Design review of a minibinder against a PadR family regulator

The target, a PadR family transcriptional regulator from Alphaproteobacteria: MGQATPYELKAQADEGVGHFWSFSRAILYKEPARLEKLGLLHASQEQTGRRRINYAITKKGRQALSDWLNDPVDSETEIRDLGLLKLFFAASGSLAALNHLIQGKITAHSERLANYQAIKQTIKPEGDALYSLAALEMGLRFEAMSVAFWTDMAKRKIKLPD

The starting binder, 72 residues long: SRERHRRLVEQLVAEIQELYPGMTDQEVADLRAELENQTDAELEAEIAIAQGGDSELESLSPEAAFPLAMYN

A model of the two together, with the target as the first chain:
């Protein structure tokens, strides 16, 4: 990447990592200045135009990033799916509510799957992009499996108590 | 209401412009359009983050690692 603005940073989050890690928009604009104060980024100001501040990683920043990447992932993956939670409690609701939930989930996951497929088509499978594509493949598999699950739920004969 | 929603959107746009001055009119328009799709609760949470102080975390967070990696 080299030198970039926070606007460019947010745009790149929207194209990639944002599908598996939710970043506050305010943080994406705020964090570079904090990292500059810590010496992890270097700020430079454009000489003409709007005179924006551009950021680039420092040697200290590259070391900090390397150290962070070397830290083991010791947290468990947590899945917080409101639709699945409502399905788990569906005996306390109506059949109409359950059918609405199921159809909504099919629609939502189908739209996300199509979006991820379109994003994949825009990425050349070479260099650093191979890592982004690997993460995107996880998303593709998750959405495809989710569509299959909720479609199957639509076909099941589940009787709800009155 | 629509009026409260509009007020929150414009407040957050202003907060982000203070965090990073020099955004073009198109960049501001794109930001506004994206924020209009957020709920009042989401907008309020983002405003609080924009107004809050710096993090004092001792370890590198994902929020710090992402810009470091992208600016590398």

The site has two adjoining parts. The binder's first three helices and their loops cover a largely polar surface that includes target Y7, S24 to K30, R50 and R52. Binder helix 4 lies along a more hydrophobic surface formed by target L9, F23, L28, L35, L41, I57 and W68.

Every structure and effect described here is a computed prediction, with no experimental confirmation. Each variant is made from and compared with the parent sequence, meaning the best design up to that point.

1. Carrying A69R, the binder is predicted to hold the target about as well as the parent sequence does. In helix 4, A69 rests against target L65. Arginine keeps that contact and adds a salt bridge to target D128, while helix 2 loses a hydrogen bond to target Y7 and a salt bridge to target K10. Gains and losses may cancel, and the change is not kept.

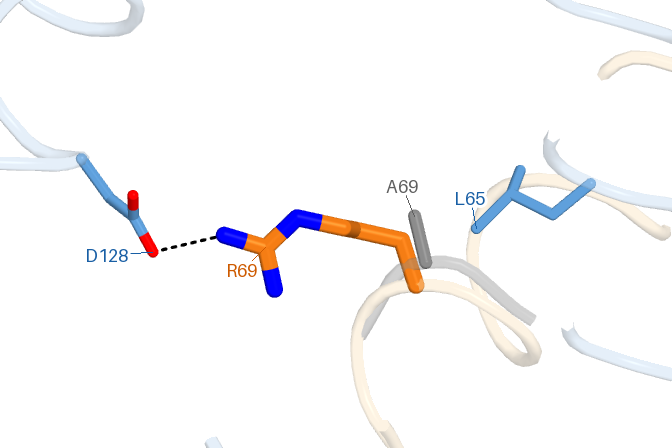
A69R beside target L65 and D128, with the old side chain in gray, the new one in orange and target residues in blue. In every panel, a dashed line is a polar contact in that particular model; the text goes by what most predictions agree on, which may be fewer bonds.

2. Relative to the parent sequence, Y20K/A50G is expected to bind far worse. Y20, in the loop after helix 1, lies against target T5, P6, Y29 and R52 and hydrogen bonds to the backbone of target I53. A50 in helix 3 only grazes target A26 and K30. The variant cannot be placed reliably on the target. Losing the aromatic ring is a plausible cause, but glycine could also loosen helix 3.

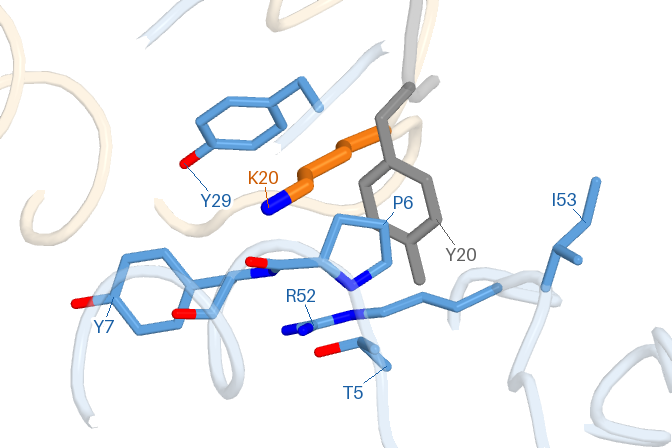
Y20K overlaid on the parent's pose, near target T5, P6, Y29, R52 and I53.

3. For D30N/F66Y, the predicted effect on binding is favorable. In helix 4, F66 sits among target L9, A13, V17, F23 and L28. Tyrosine keeps these neighbors and adds hydrogen bonds to the backbone of target L9 and A13, which suggests that this hydrophobic pocket can satisfy a hydroxyl. In helix 2, N30 leans on target Y7, where D30 made a hydrogen bond. Neither change is tested alone, so neither can take the credit. Both are carried forward.

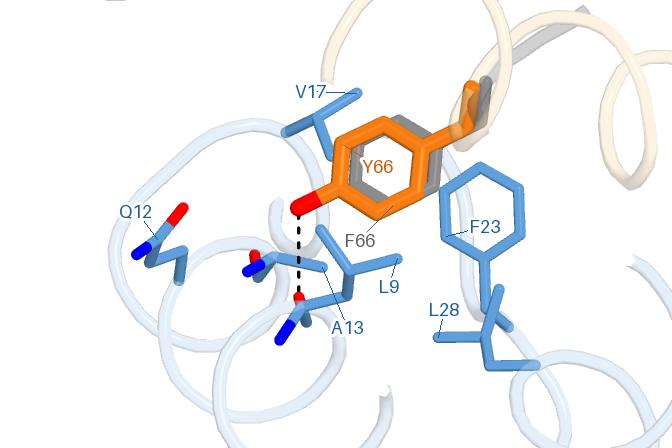
F66Y among target L9, A13, V17, F23 and L28.

4. For modelled binding, I16L is very harmful in this parent sequence. I16 in helix 1 contacts target R25 and Y29, whereas the leucine variant has no dependable bound arrangement. The two side chains are equal in size and differ in branching, and the contacts do not explain so large a loss.

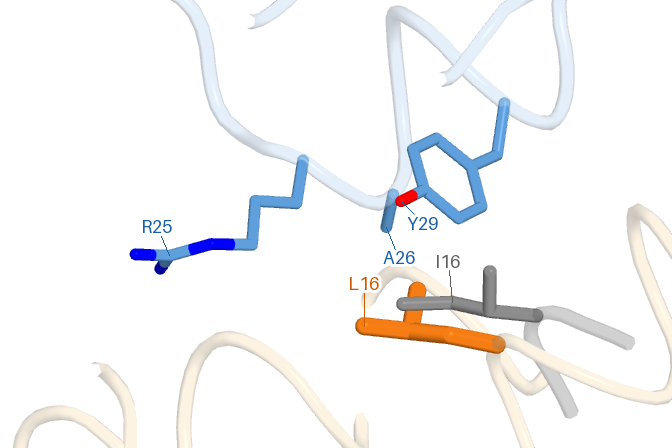
I16L with target R25, A26 and Y29.

5. The prediction for I49E suggests much poorer binding. I49 in helix 3 covers target A26 and I27, and its backbone hydrogen bonds to target K30. With glutamate, no convincing complex emerges, probably because a charged group is costly to bury against these nonpolar side chains.

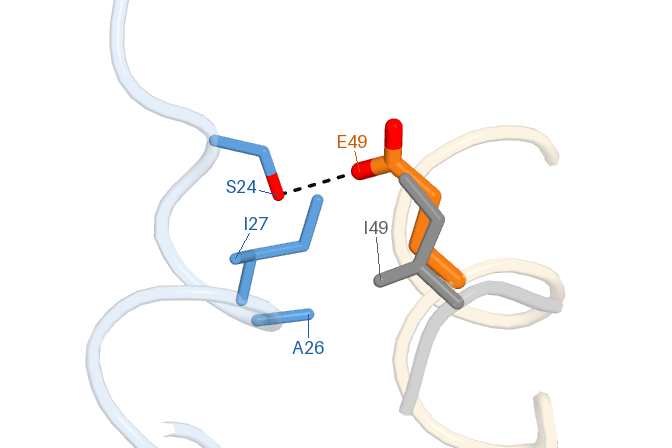
I49E with target S24, A26 and I27.

6. With E27D, the computed interaction is weaker than that of the parent sequence. E27 in helix 2 forms a salt bridge with target R52 while lying near the like charge of target E8. Aspartate keeps the bridge and avoids E8, so the local contacts do not account for the decline. The shorter side chain may shift helix 2, since binder L31 loses touch with target R25.

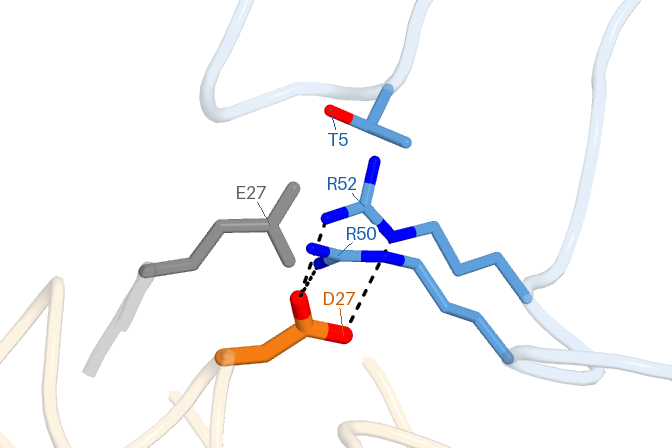
E27D with target T5, R50 and R52.

7. Compared with the parent sequence, G22L/L60K is predicted to bind far worse. Both positions are in loops: G22 brushes target R50 and R52, and L60 rests on target A64 and W68. The variant's position on the target is uncertain. Leucine may distort a turn that needs glycine, or lysine may suit the nonpolar patch poorly, and the two effects cannot be separated.

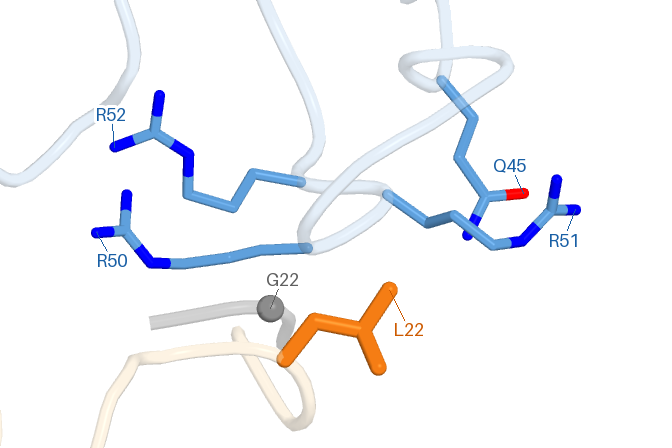
G22L near target Q45, R50, R51 and R52.

8. The computed verdict on E27V/Y71L is unfavorable. V27 touches target Y7 but gives up the salt bridge to target R52. At the end of helix 4, L71 retains much of the tyrosine's packing, including target L9, L41 and Y55. However, it loses target G2 and P32, along with hydrogen bonds to the backbone of target A4 and I57. Each change removes polar contacts, so either could be responsible.

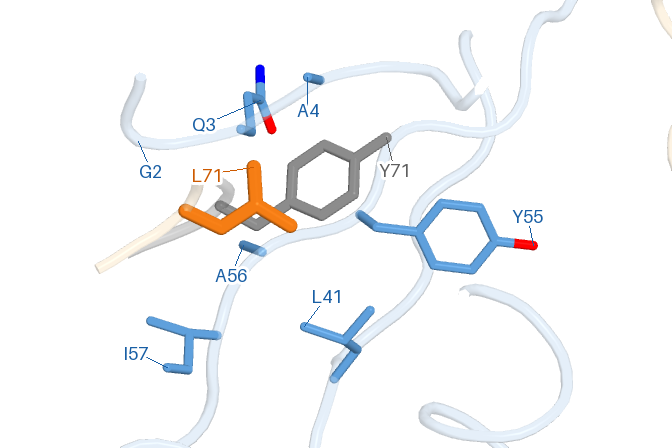
Y71L among target G2, A4, L41, Y55 and I57.

9. For predicted binding, A64S is beneficial. The binder's A64, in helix 4, touches target L35, whereas serine hydrogen bonds to target E31 and R34. Nearby, binder S55 now meets target R34 and binder P67 meets target E31. A small hydroxyl seems well suited to this charged rim of the hydrophobic surface. A64S joins D30N/F66Y in the parent sequence.

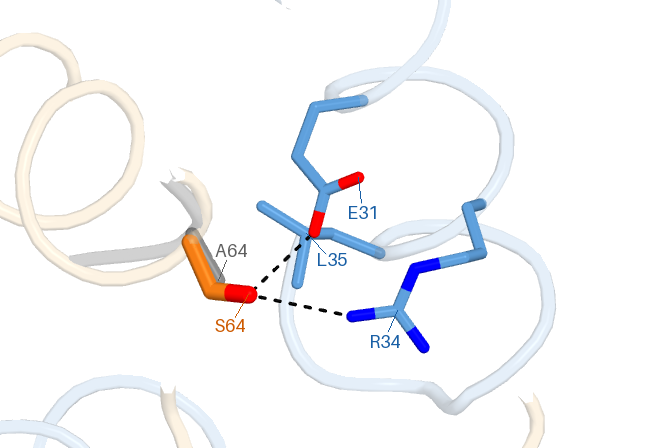
A64S with target E31, R34 and L35.

10. Modelling P67W suggests much poorer binding. P67 in helix 4 sits against target E31 and L35. Tryptophan reaches target L9, L28, E31 and P32 and hydrogen bonds to the L28 backbone, but binder E63 loses its hydrogen bond to target W21. The large ring may push the helix out of position, at a cost that its added contacts do not repay.

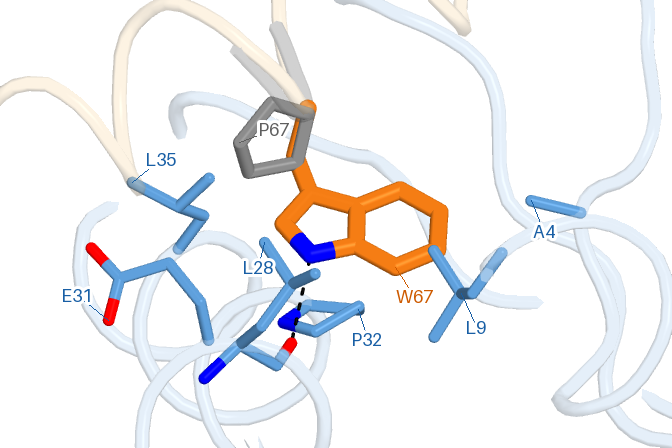
P67W among target L9, L28, E31, P32 and L35.

11. Carrying E27D, now alongside S64, the binder has a weaker predicted interaction than the parent sequence. The salt bridge to target R52 again survives, but the backbones of binder G22 and M23 lose hydrogen bonds to target R50, and binder Y20 leaves target T5. Glutamate's extra length may let the bridge form without disturbing this loop.

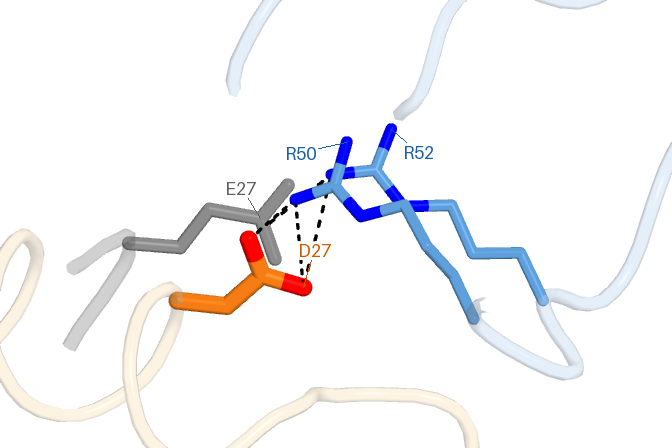
E27D with target R50 and R52.

12. Relative to the parent sequence, I16V/L68Y is expected to bind far worse. I16 contacts target R25 and Y29, while L68 in helix 4 fits among target L35, L40, L41 and I57. No trustworthy placement is found for the variant. Valine may be too short or tyrosine too bulky, and the pair does not show which matters more.

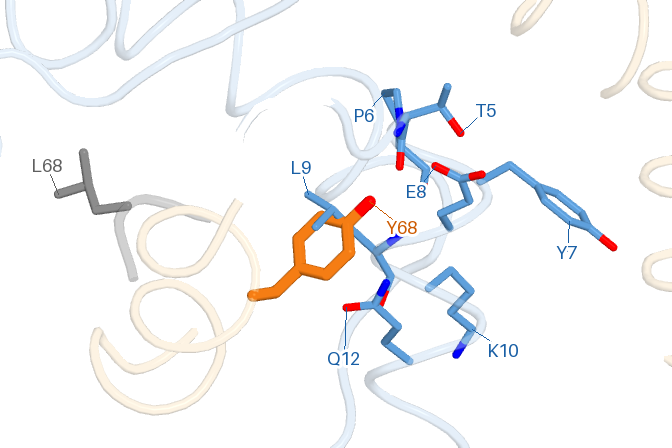
L68Y overlaid on the parent's pose, with target T5 through K10 and Q12.

13. For L19W/G53D, the predicted effect is unfavorable. In helix 1, W19 contacts target Y29 and K30, just as leucine did. Loop residue G53 skims target K30, while D53 finds no lasting partner. Binder I16 and L31 both lose target R25, and binder Y20 trades its hydrogen bond from the backbone of target I53 to that of Y29. Either change could drive this apparent shift.

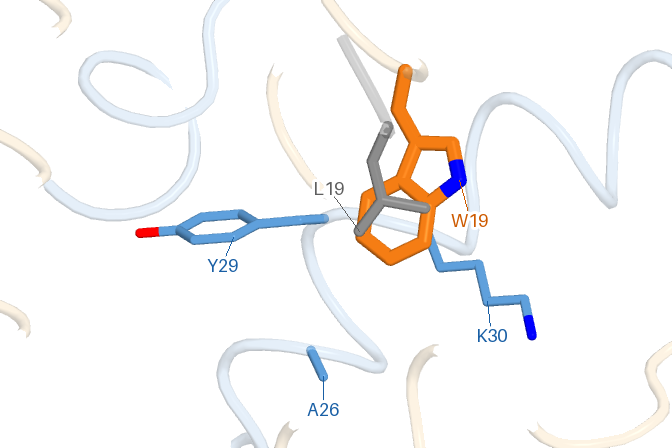
L19W with target A26, Y29 and K30.

14. For computed binding, I16F is very harmful. Phenylalanine keeps the isoleucine's contact with target Y29 but loses target R25. Binder L19 also comes off target Y29, and binder Y20 loses target T5 and its hydrogen bond to target I53. The ring appears to displace helix 1 and the following loop.

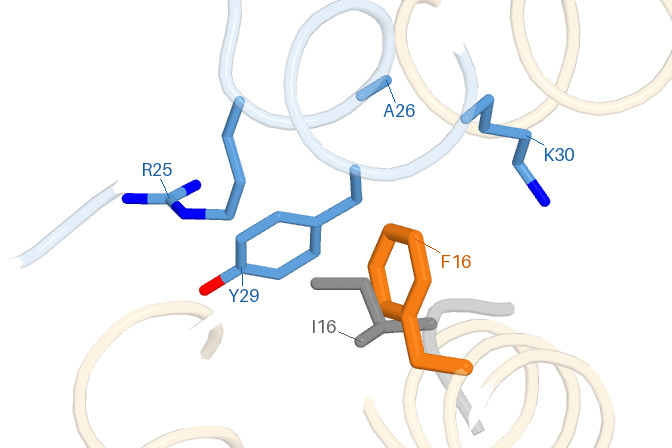
I16F with target R25, A26, Y29 and K30.

15. Modelling I16L in the current parent sequence suggests better binding. Leucine keeps target R25 and Y29 and adds A26, while binder M23 gains target Y29 and binder L31 gains target Y7. The same change fares far worse in variant 4, which differs only in lacking A64S. Serine may steady the complex enough for leucine's shape to help, although the contacts do not show how. I16L is carried forward.

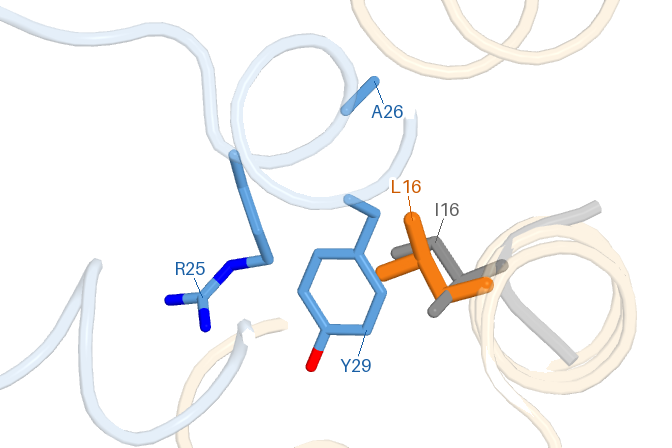
I16L beside target R25, A26 and Y29.

16. With Y71R, the predicted interaction is weaker than that of the parent sequence. Arginine still hydrogen bonds to the backbone of target A4 and touches target L41 and Y55. It loses target G2, L9, P32 and A56, as well as the backbone pairing with target I57. A flexible, charged chain probably fills this pocket less well than a broad ring.

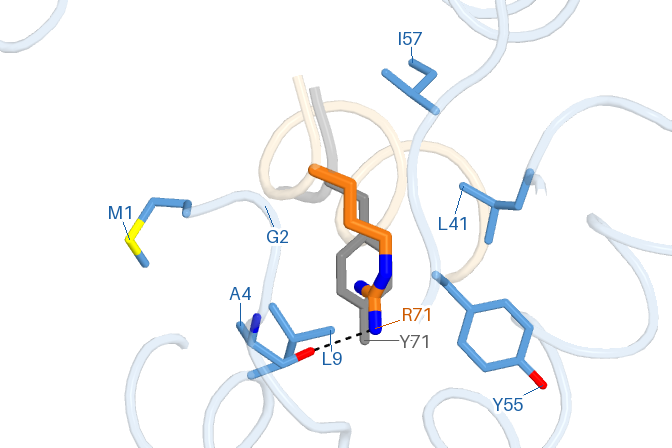
Y71R among target G2, A4, L9, L41, Y55 and I57.

17. Compared with the parent sequence, L16V is expected to bind far worse. Leucine spans target R25, A26 and Y29, but valine reaches only Y29. Binder L19 and Y20 lose the same contacts as with phenylalanine. Since smaller and larger side chains both disturb this region, the position seems to require a close fit in size.

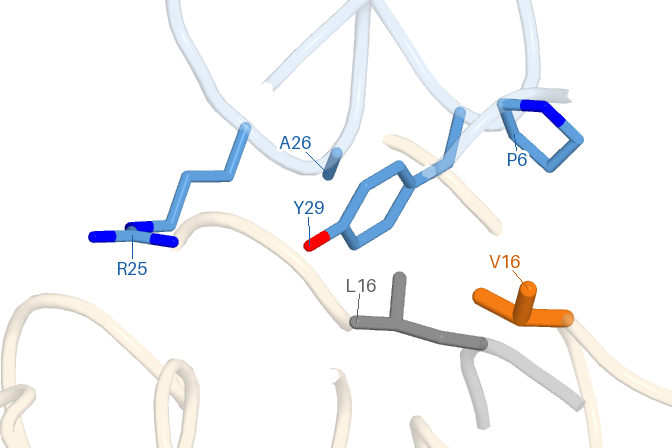
L16V with target P6, R25, A26 and Y29.

18. The computed verdict on L68K is strongly unfavorable. L68 nestles among target L35, L40, L41, I57 and L65, and the lysine variant has no reliable binding mode. The likely reason is that this aliphatic pocket offers nothing to offset a buried charge.

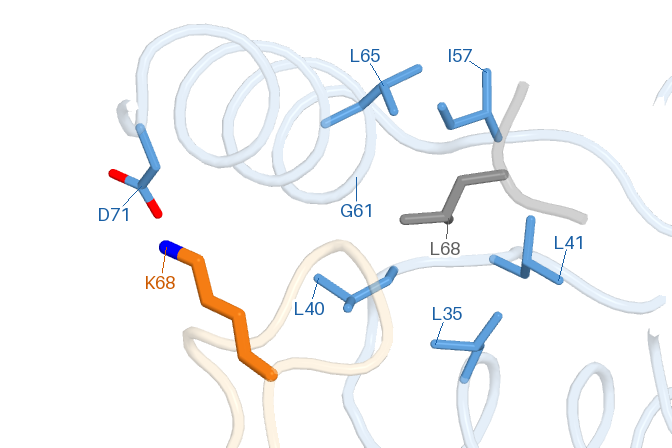
L68K overlaid on the parent's pose, near target L35, L40, L41, I57 and L65.

19. For predicted binding, E27A is very harmful. Alanine touches target Y7 but cannot form the salt bridge to target R52, and binder M23 loses its contacts with target Y29 and R50. Together with the milder losses for aspartate, this suggests that both charge and reach matter. The contacts do not explain why E27V/Y71L, which also lacks the bridge, suffers less in an earlier parent.

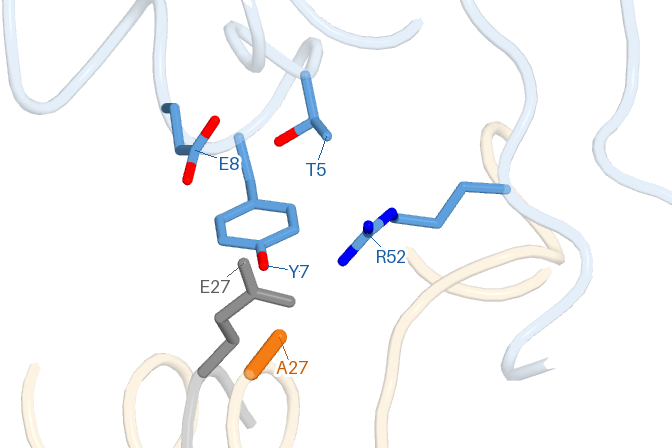
E27A with target T5, Y7, E8 and R52.

The best design is variant 15, which carries I16L/D30N/A64S/F66Y and is predicted to bind far better than the starting binder.

Its sequence: SRERHRRLVEQLVAELQELYPGMTDQEVANLRAELENQTDAELEAEIAIAQGGDSELESLSPESAYPLAMYN

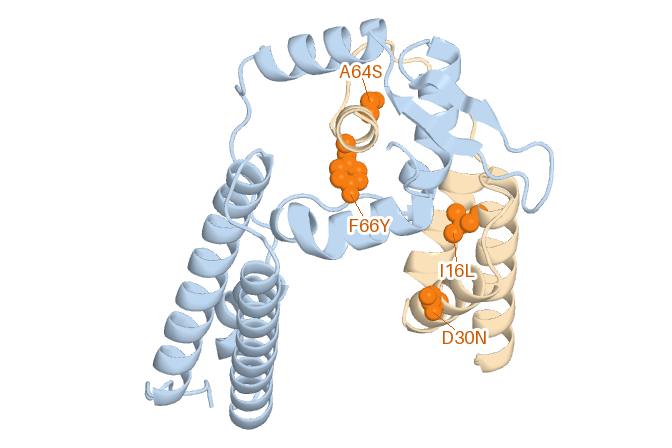
The whole final complex, with the target in pale blue, the binder in pale orange and the side chains changed from the start as orange spheres.

Along helix 4, the predictions favor close hydrophobic packing with well-placed hydroxyls. Serine at binder position 64 engages target E31 and R34, proline at 67 stays compact, leucine at 68 fills the aliphatic pocket, and tyrosine at 71 combines broad packing with hydrogen bonds to the target backbone. Tyrosine at 66 does likewise, though its benefit is seen only together with N30.

On the other part of the site, they favor glutamate at binder position 27 facing target R52, isoleucine at 49 over target A26 and I27, and leucine at 16 against target R25, A26 and Y29. That leucine is favored only with S64 present, and isoleucine does much better without it. Binder Y20, G22 and L60 seem worth keeping, although the evidence comes from paired changes. The predictions disfavor charge at binder positions 49, 68 and 71, a bulky ring at 16 or 67, and a shorter side chain at 16 or 27.